A tryptophan sits on a helix near the start of our target, a DNA-binding MarR family transcriptional regulator, offering a broad ring and an NH that can donate a hydrogen bond. The rest of the site mixes charged helical surfaces with a short valine-leucine-serine loop.

The target sequence: MTRPDPGLAHGWCALTALHGRIEAHVERALQAEHELSVREFSVLDVLSDQHDGDGGHFRMNQLADAVVLSQSATTRLVTRLEDRGLLSRYLCPTDRRGIYTNVTPDGLALLERARPTNDRALAEALDSAERRPELAPLVTAVRRLPRPEKPEEPERPQG

The starting design, a 64-residue minibinder with two helices: SPSPRAREIERQIDRLDHKYDFLLRIADRIIPDPEERARQVRILRIQGRAQLAVLEEKLAREER

Predicted complex (target, then binder):
């Protein structure tokens, strides 16, 4: 039997702590200002990209994967957002076994109002975590991660 | 129709679900030693089930 690498175990604990600090702080801010959970914000945010992009729509299992939840939790969350008028479900005309969701105009409006709160709370959480020596290297890494490139029309060759 | 307390417990369940799903995915991707990875996965699953069971019981009592 092998013992865990002490450096790896320490780093794993630090990663777990950073994630928890960010999530708790963002949750408090979204709840206080918008009565919105961090998971609800994530669902609206992910689904708004499909709406804006006019591309493919998330099936429930794809949405669950994108927001990092089980399918049962995702379904429950989508249902609550539908009950609030923030999402609506539909059947895809070309895949009648798929049930898809779209963000309603009210949902997009709420997302737009909540995004500054989310962004501020995230920045505050990272600033706070950066002041802790055990978390600072991870915060530096998070700040340097490249933004995922959205699929846009390829830039035309210019020379 | 869920009470404000029931909605709060539901939000706690959602956060717990996300926390452990996130940690399980990260453990699978970044812990290279198979024995340490298996150990961490087992701990996460046990902790997640225990904490979820507590919250689910609280929710059930609130909905009675």
């Amino acid at each position: 039997m092998t013992r865990p690498d002490p450096g790896l175990a320490h780093g794993w604990c630090a990663l777990t702590a950073l994630h928890g600090r960010i999530e708790a702080h963002v949750e408090r801010a979204l709840q206080a200002e918008h009565e919105l959970s961090v998971r609800e914000f994530s669902v609206l945010d992910v689904l708004s990209d499909q709406h804006d992009g006019d591309g493919g729509h998330f099936r429930m299992n794809q949405l669950a994967d994108a927001v990092v939840l089980s399918q049962s939790a995702t379904t429950r969350l989508v249902t609550r957002l539908e009950d609030r008028g923030l999402l609506s479900r539909y059947l895809c005309p070309t895949d009648r076994r798929g049930i898809y969701t779209n963000v309603t105009p009210d949902g997009l409006a709420l997302l737009e109002r909540a995004r500054p709160t989310n962004d501020r709370a995230l920045a505050e959480a990272l600033d706070s975590a950066e002041r802790r020596p055990e978390l600072a290297p991870l915060v530096t890494a998070v700040r340097r991660l490249p933004r995922p490139e959205k699929p846009e029309e390829p830039e035309r060759p210019q020379g | 129709s869920p009470s404000p307390r029931a909605r709060e417990i539901e939000r706690q369940i959602d956060r717990l679900d996300h926390k452990y799903d996130f940690l399980l995915r990260i453990a699978d991707r970044i812990i290279p030693d198979p024995e340490e990875r298996a150990r961490q996965v087992r701990i996460l699953r046990i902790q997640g089930r225990a904490q979820l069971a507590v919250l689910e019981e609280k929710l059930a009592r609130e909905e009675r």

All structures and binding effects here are computed predictions, and none has been measured. Each step makes one or more substitutions in the best binder so far, called the reference.

Step 1, Arg15→Val, is predicted to be a large setback for binding. In the reference, this first-helix arginine lies against target Glu27 and Val38; with valine, the binder has no reliable placement. Lost contacts could matter, but so could valine's branched shape, which suits helices poorly.

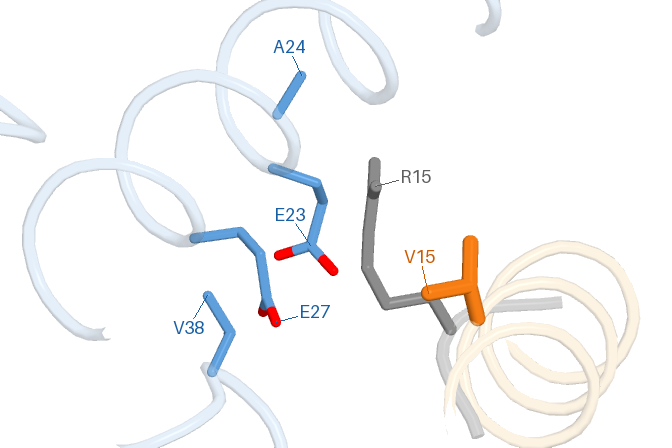
Arg15→Val near target Glu27 and Val38, with the old side chain gray, the new one orange and target residues blue. Throughout, dashed lines are the polar contacts of just the one model drawn; the description keeps to bonds found in a majority of the models.

Step 2, Arg25→Asp, likely gives a much looser binder. The arginine forms a salt bridge with target Asp65, hydrogen-bonds to its backbone and touches target Val68. The variant cannot be placed with confidence, plausibly because a short acid would face another acid.

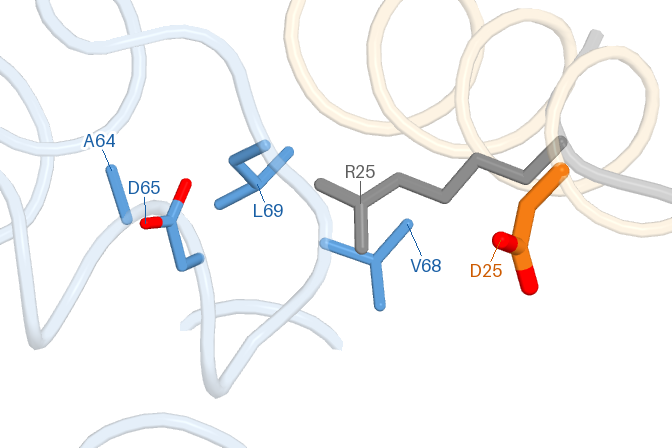
Arg25→Asp near target Asp65 and Val68.

With Phe22→Ala/Glu36→Val, step 3 yields a far weaker modelled interaction. Binder Phe22 normally meets target His19, while Glu36, on the second helix, meets target Pro4 and Leu8. Shrinking both leaves the binding position uncertain, and either could be responsible.

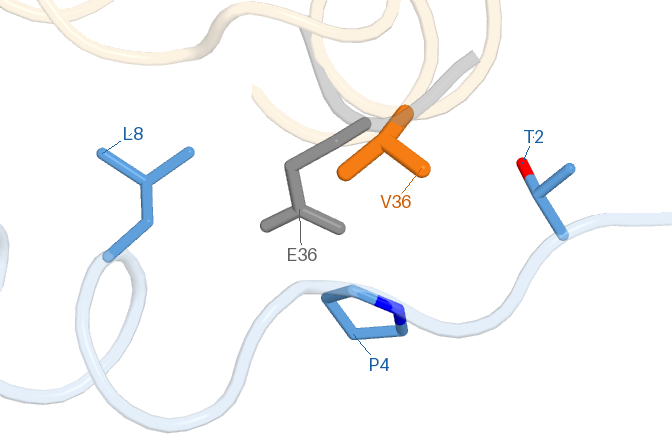
Glu36→Val overlaid on the earlier pose, near target Pro4 and Leu8.

In step 4, Asp21→Met is a large improvement in predicted binding. The aspartate touches target Val68, whereas methionine reaches Leu69 as well, and binder Arg15 picks up target Ala24. A flexible, nonpolar side chain probably suits these greasy loop residues better than a charge does. This becomes the reference.

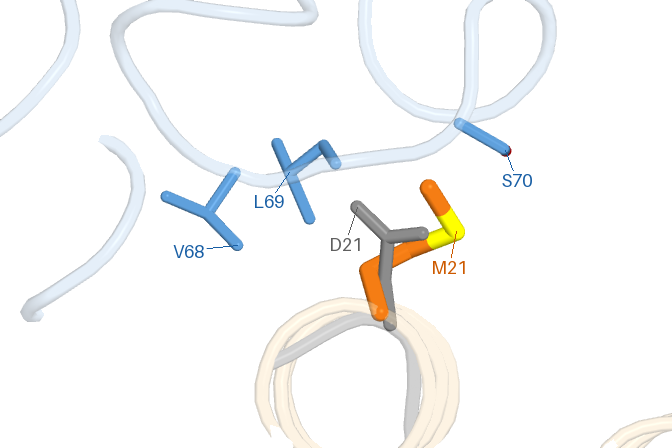
Asp21→Met beside target Val68, Leu69 and Ser70.

Step 5, Arg11→Trp, likely leaves binding on par with the reference. Tryptophan keeps arginine's contacts with target Gln31 and Ser37, adds Glu35 and Leu36, and hydrogen-bonds to Glu40. The wider footprint brings no evident benefit, so arginine stays.

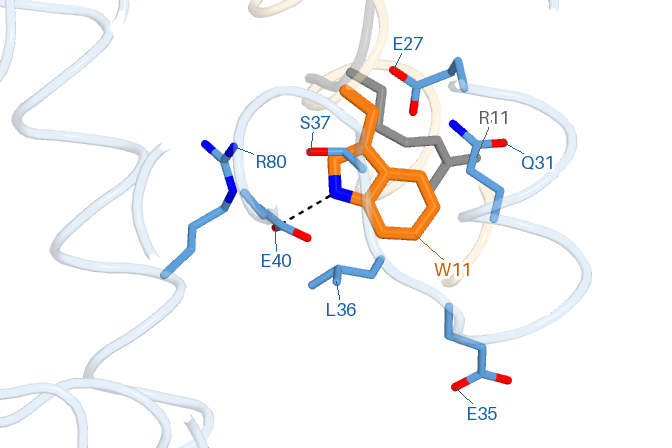
Arg11→Trp among target Gln31, Glu35, Leu36, Ser37 and Glu40.

Carrying Arg11→Leu/Leu23→Gln in step 6, the binder is expected to hold on more strongly. Leu11 keeps target Ser37 but drops Gln31, and Gln23 gives up leucine's packing against target Trp12 and Thr16. Binder Arg15 also loses some packing, while Arg7 gains a salt bridge to target Glu40, albeit near the like charges of target Arg80 and Arg84. That bridge may help, but neither substitution can be credited alone. Both enter the reference.

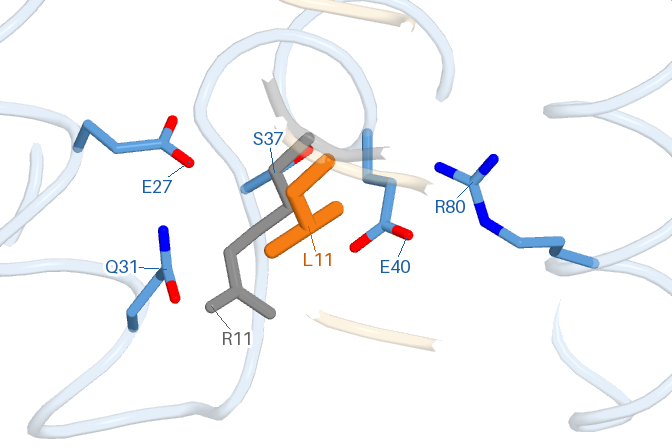
Arg11→Leu near target Gln31, Ser37 and Glu40.

Step 7, Arg15→Ala/Glu63→Leu, is neither a gain nor a loss in predicted binding, and is set aside. Alanine removes the salt bridge Arg15 now makes with target Glu27; binder position 63 has no lasting contact either way. The bridge looks dispensable here, suggesting that valine itself was the trouble earlier, though the surrounding design has changed.

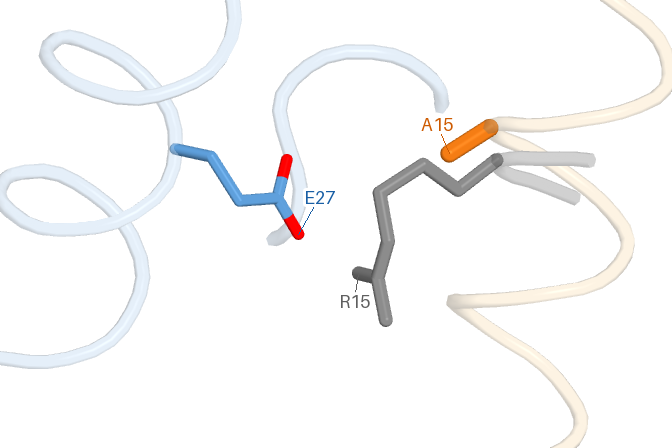
Arg15→Ala opposite target Glu27.

Step 8, Asp17→Val, likely loosens binding a great deal. The aspartate nestles against target Leu69, Ser70 and Ala73, hydrogen-bonding to both the side chain and backbone of Ser70. Valine's side chain can make neither bond, which may be why no convincing complex emerges.

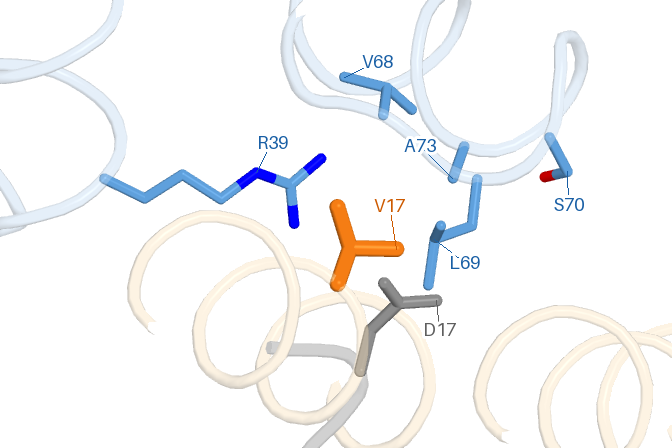
Asp17→Val beside target Leu69, Ser70 and Ala73.

With Glu10→Asp/Phe22→Trp in step 9, the computed interaction roughly matches the reference. The shorter acid keeps the salt bridge to target Arg80 and adds one to Arg76. The larger ring extends from target His19 to Leu15 and Thr16. Both seem tolerated, but neither is kept.

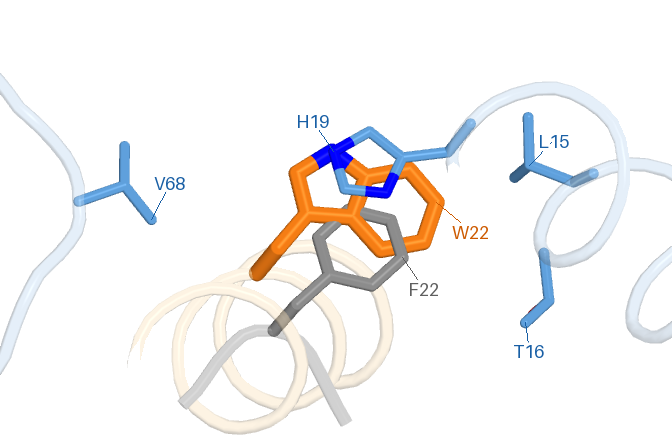
Phe22→Trp near target Leu15, Thr16 and His19.

Step 10, Asp17→Arg/His18→Glu, is a major loss for predicted binding, with no dependable placement. In the reference, Asp17 holds target Ser70, and His18 hydrogen-bonds to target His19, Arg39 and the Val68 backbone. Reversing one charge and adding another probably disrupts this polar network.

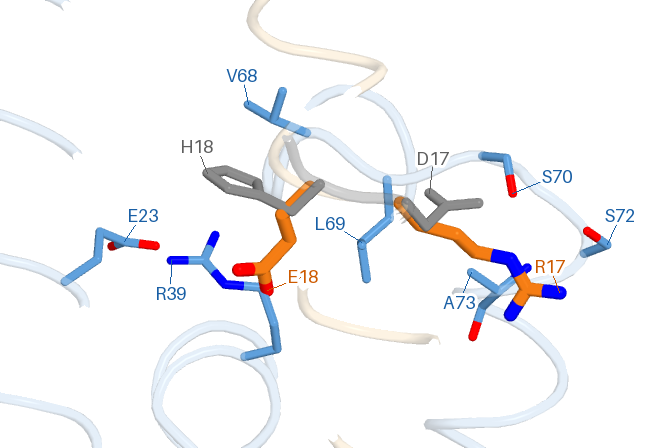
Asp17→Arg/His18→Glu overlaid on the earlier pose, near target Arg39, Val68 and Ser70.

Step 11, Arg29→Trp, likely binds about as tightly as the reference. Neither side chain, late in the first helix, engages the target consistently, and the reference stands.

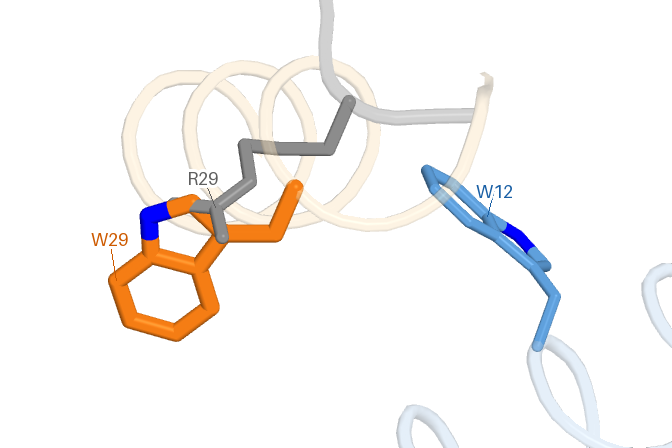
Arg29→Trp with target Trp12.

Carrying Asp17→Glu/Gln23→Leu in step 12, the binder forms a much weaker predicted interaction. Leucine regains target Trp12, but Glu17 loses the bonds to target Ser70 and takes the Leu69 backbone instead. The binder shifts, and its His18 loses hydrogen bonds to target His19 and Arg39. The longer acid may be a poor fit despite its unchanged charge, although leucine could share the blame.

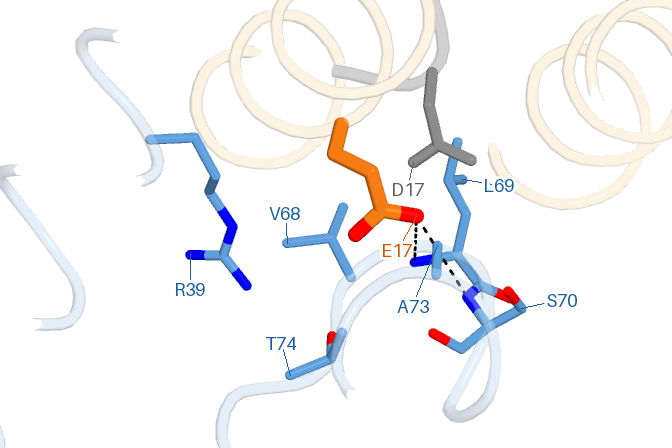
Asp17→Glu beside target Leu69, Ser70 and Ala73.

Step 13, Lys19→His/Gln40→Lys, improves predicted binding. Neither old residue has a persistent contact in the reference. Now the binder's His19 grazes target Thr16, and Lys40, on the second helix, rests against target Trp12. Binder Gln23 also gains hydrogen bonds to target Trp12 and Thr16, and binder Ile31 meets the same ring. Better enclosure of the tryptophan may explain the pair's gain, and both join the reference.

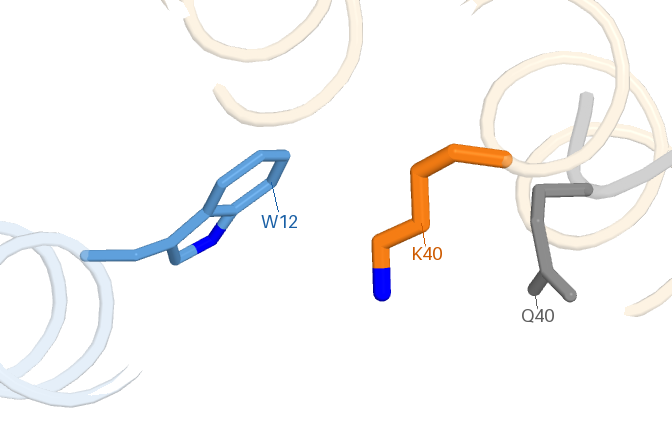
Gln40→Lys beside target Trp12.

Step 14, Leu11→Pro/Phe22→Trp, likely gives a looser binder. Proline still touches target Ser37, and tryptophan again spreads across target Leu15, Thr16 and His19, but binder Arg7 loses its links to target Glu35 and Glu40. Since Trp22 was tolerated earlier, suspicion falls on proline, which tends to distort helices.

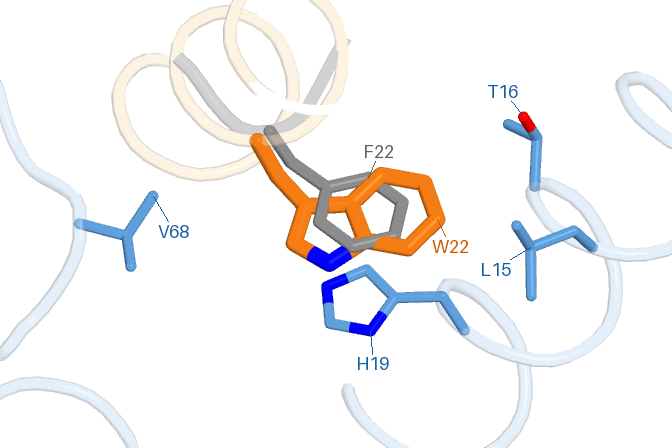
Phe22→Trp with target Leu15, Thr16 and His19.

With His18→Ile/Arg25→Trp, step 15 has a far weaker modelled interaction and no trustworthy binding position. The reference's His18 now hydrogen-bonds to target Glu23 as well as its earlier partners, while Arg25 pairs with target Asp65. The hydrophobic replacements presumably cannot reproduce those polar contacts.

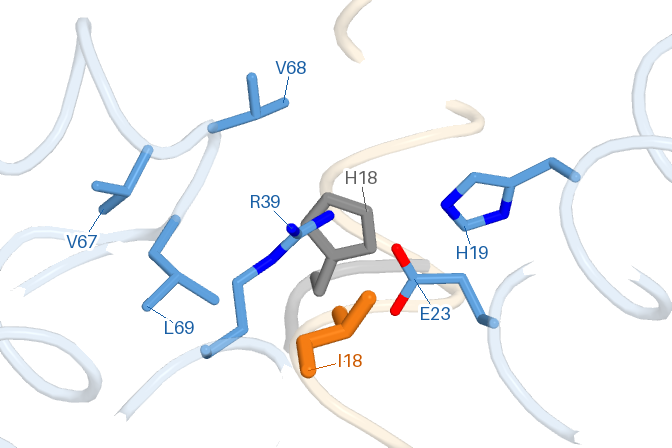
His18→Ile among target His19, Glu23, Arg39 and Val68.

Step 16, Asp14→Trp/Ile30→Tyr, sets predicted binding far back, again without a clear placement. Binder Asp14 forms a salt bridge with target Arg80 in the reference, and Ile30 touches target Leu8. The lost charge or the added bulk at either site could be the cause.

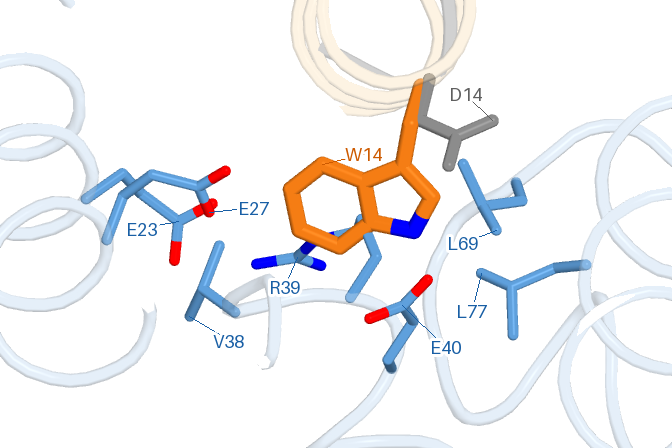
Asp14→Trp overlaid on the earlier pose, near target Val38, Arg39 and Glu40.

Step 17, His18→Met, likely makes binding much looser. Methionine still fits against target His19, Arg39 and Val68, but histidine's hydrogen bonds are gone. Binder Gln23 also loses its bonds to target Trp12 and Thr16, and binder Ala27 leaves the ring. Filling this space is apparently not enough without the polar contacts.

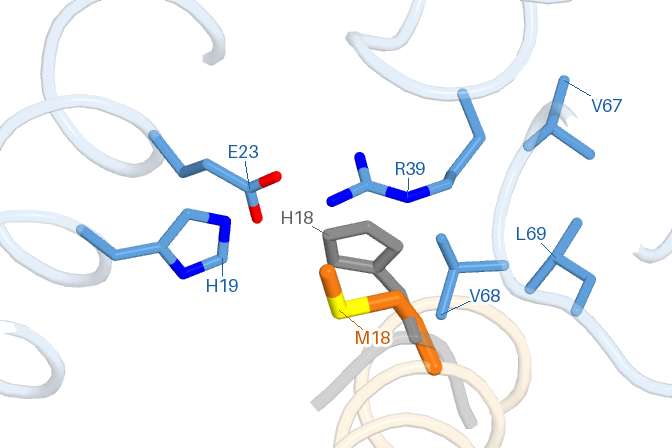
His18→Met among target His19, Glu23, Arg39 and Val68.

Carrying Ile30→Met in step 18, the binder is expected to bind about as well as the reference. Both nonpolar side chains lean on target Leu8, and isoleucine stays.

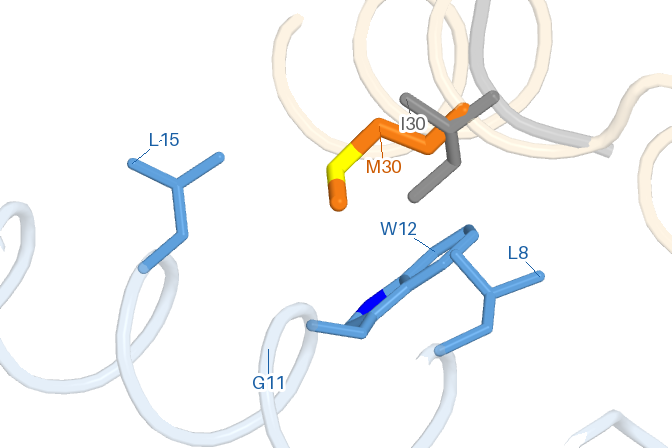
Ile30→Met near target Leu8 and Trp12.

The best design is the one from step 13, predicted to bind far better than the start. It carries Arg11→Leu/Lys19→His/Asp21→Met/Leu23→Gln/Gln40→Lys.

Its sequence: SPSPRAREIELQIDRLDHHYMFQLRIADRIIPDPEERARKVRILRIQGRAQLAVLEEKLAREER

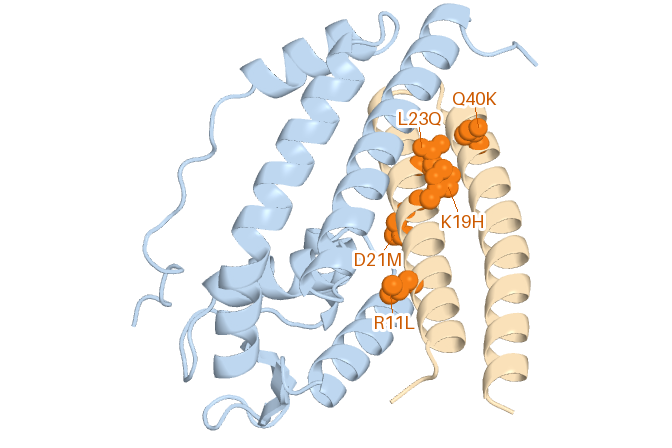
The final complex, with the target pale blue, the binder pale orange and side chains that differ from the start as orange spheres.

For this target, the predictions favor a precise polar core on the binder's first helix: Asp17 for target Ser70, and His18 for target His19, Glu23, Arg39 and the Val68 backbone. Beside it, they favor nonpolar Met21 against target Val68 and Leu69, and positive Arg25 opposite target Asp65. Support is less direct, coming from paired substitutions, for an acid at binder position 14, an aromatic ring at 22, leucine at 11, and Gln23 and Lys40 around target Trp12.

The same predictions argue against replacing Asp17 or His18, putting an acid at 21 or 25, or placing proline at 11 or valine at 15 in the helix. Extra bulk alone earns little: tryptophans at binder positions 11 and 22 touch more of the target with no evident gain in modelled binding.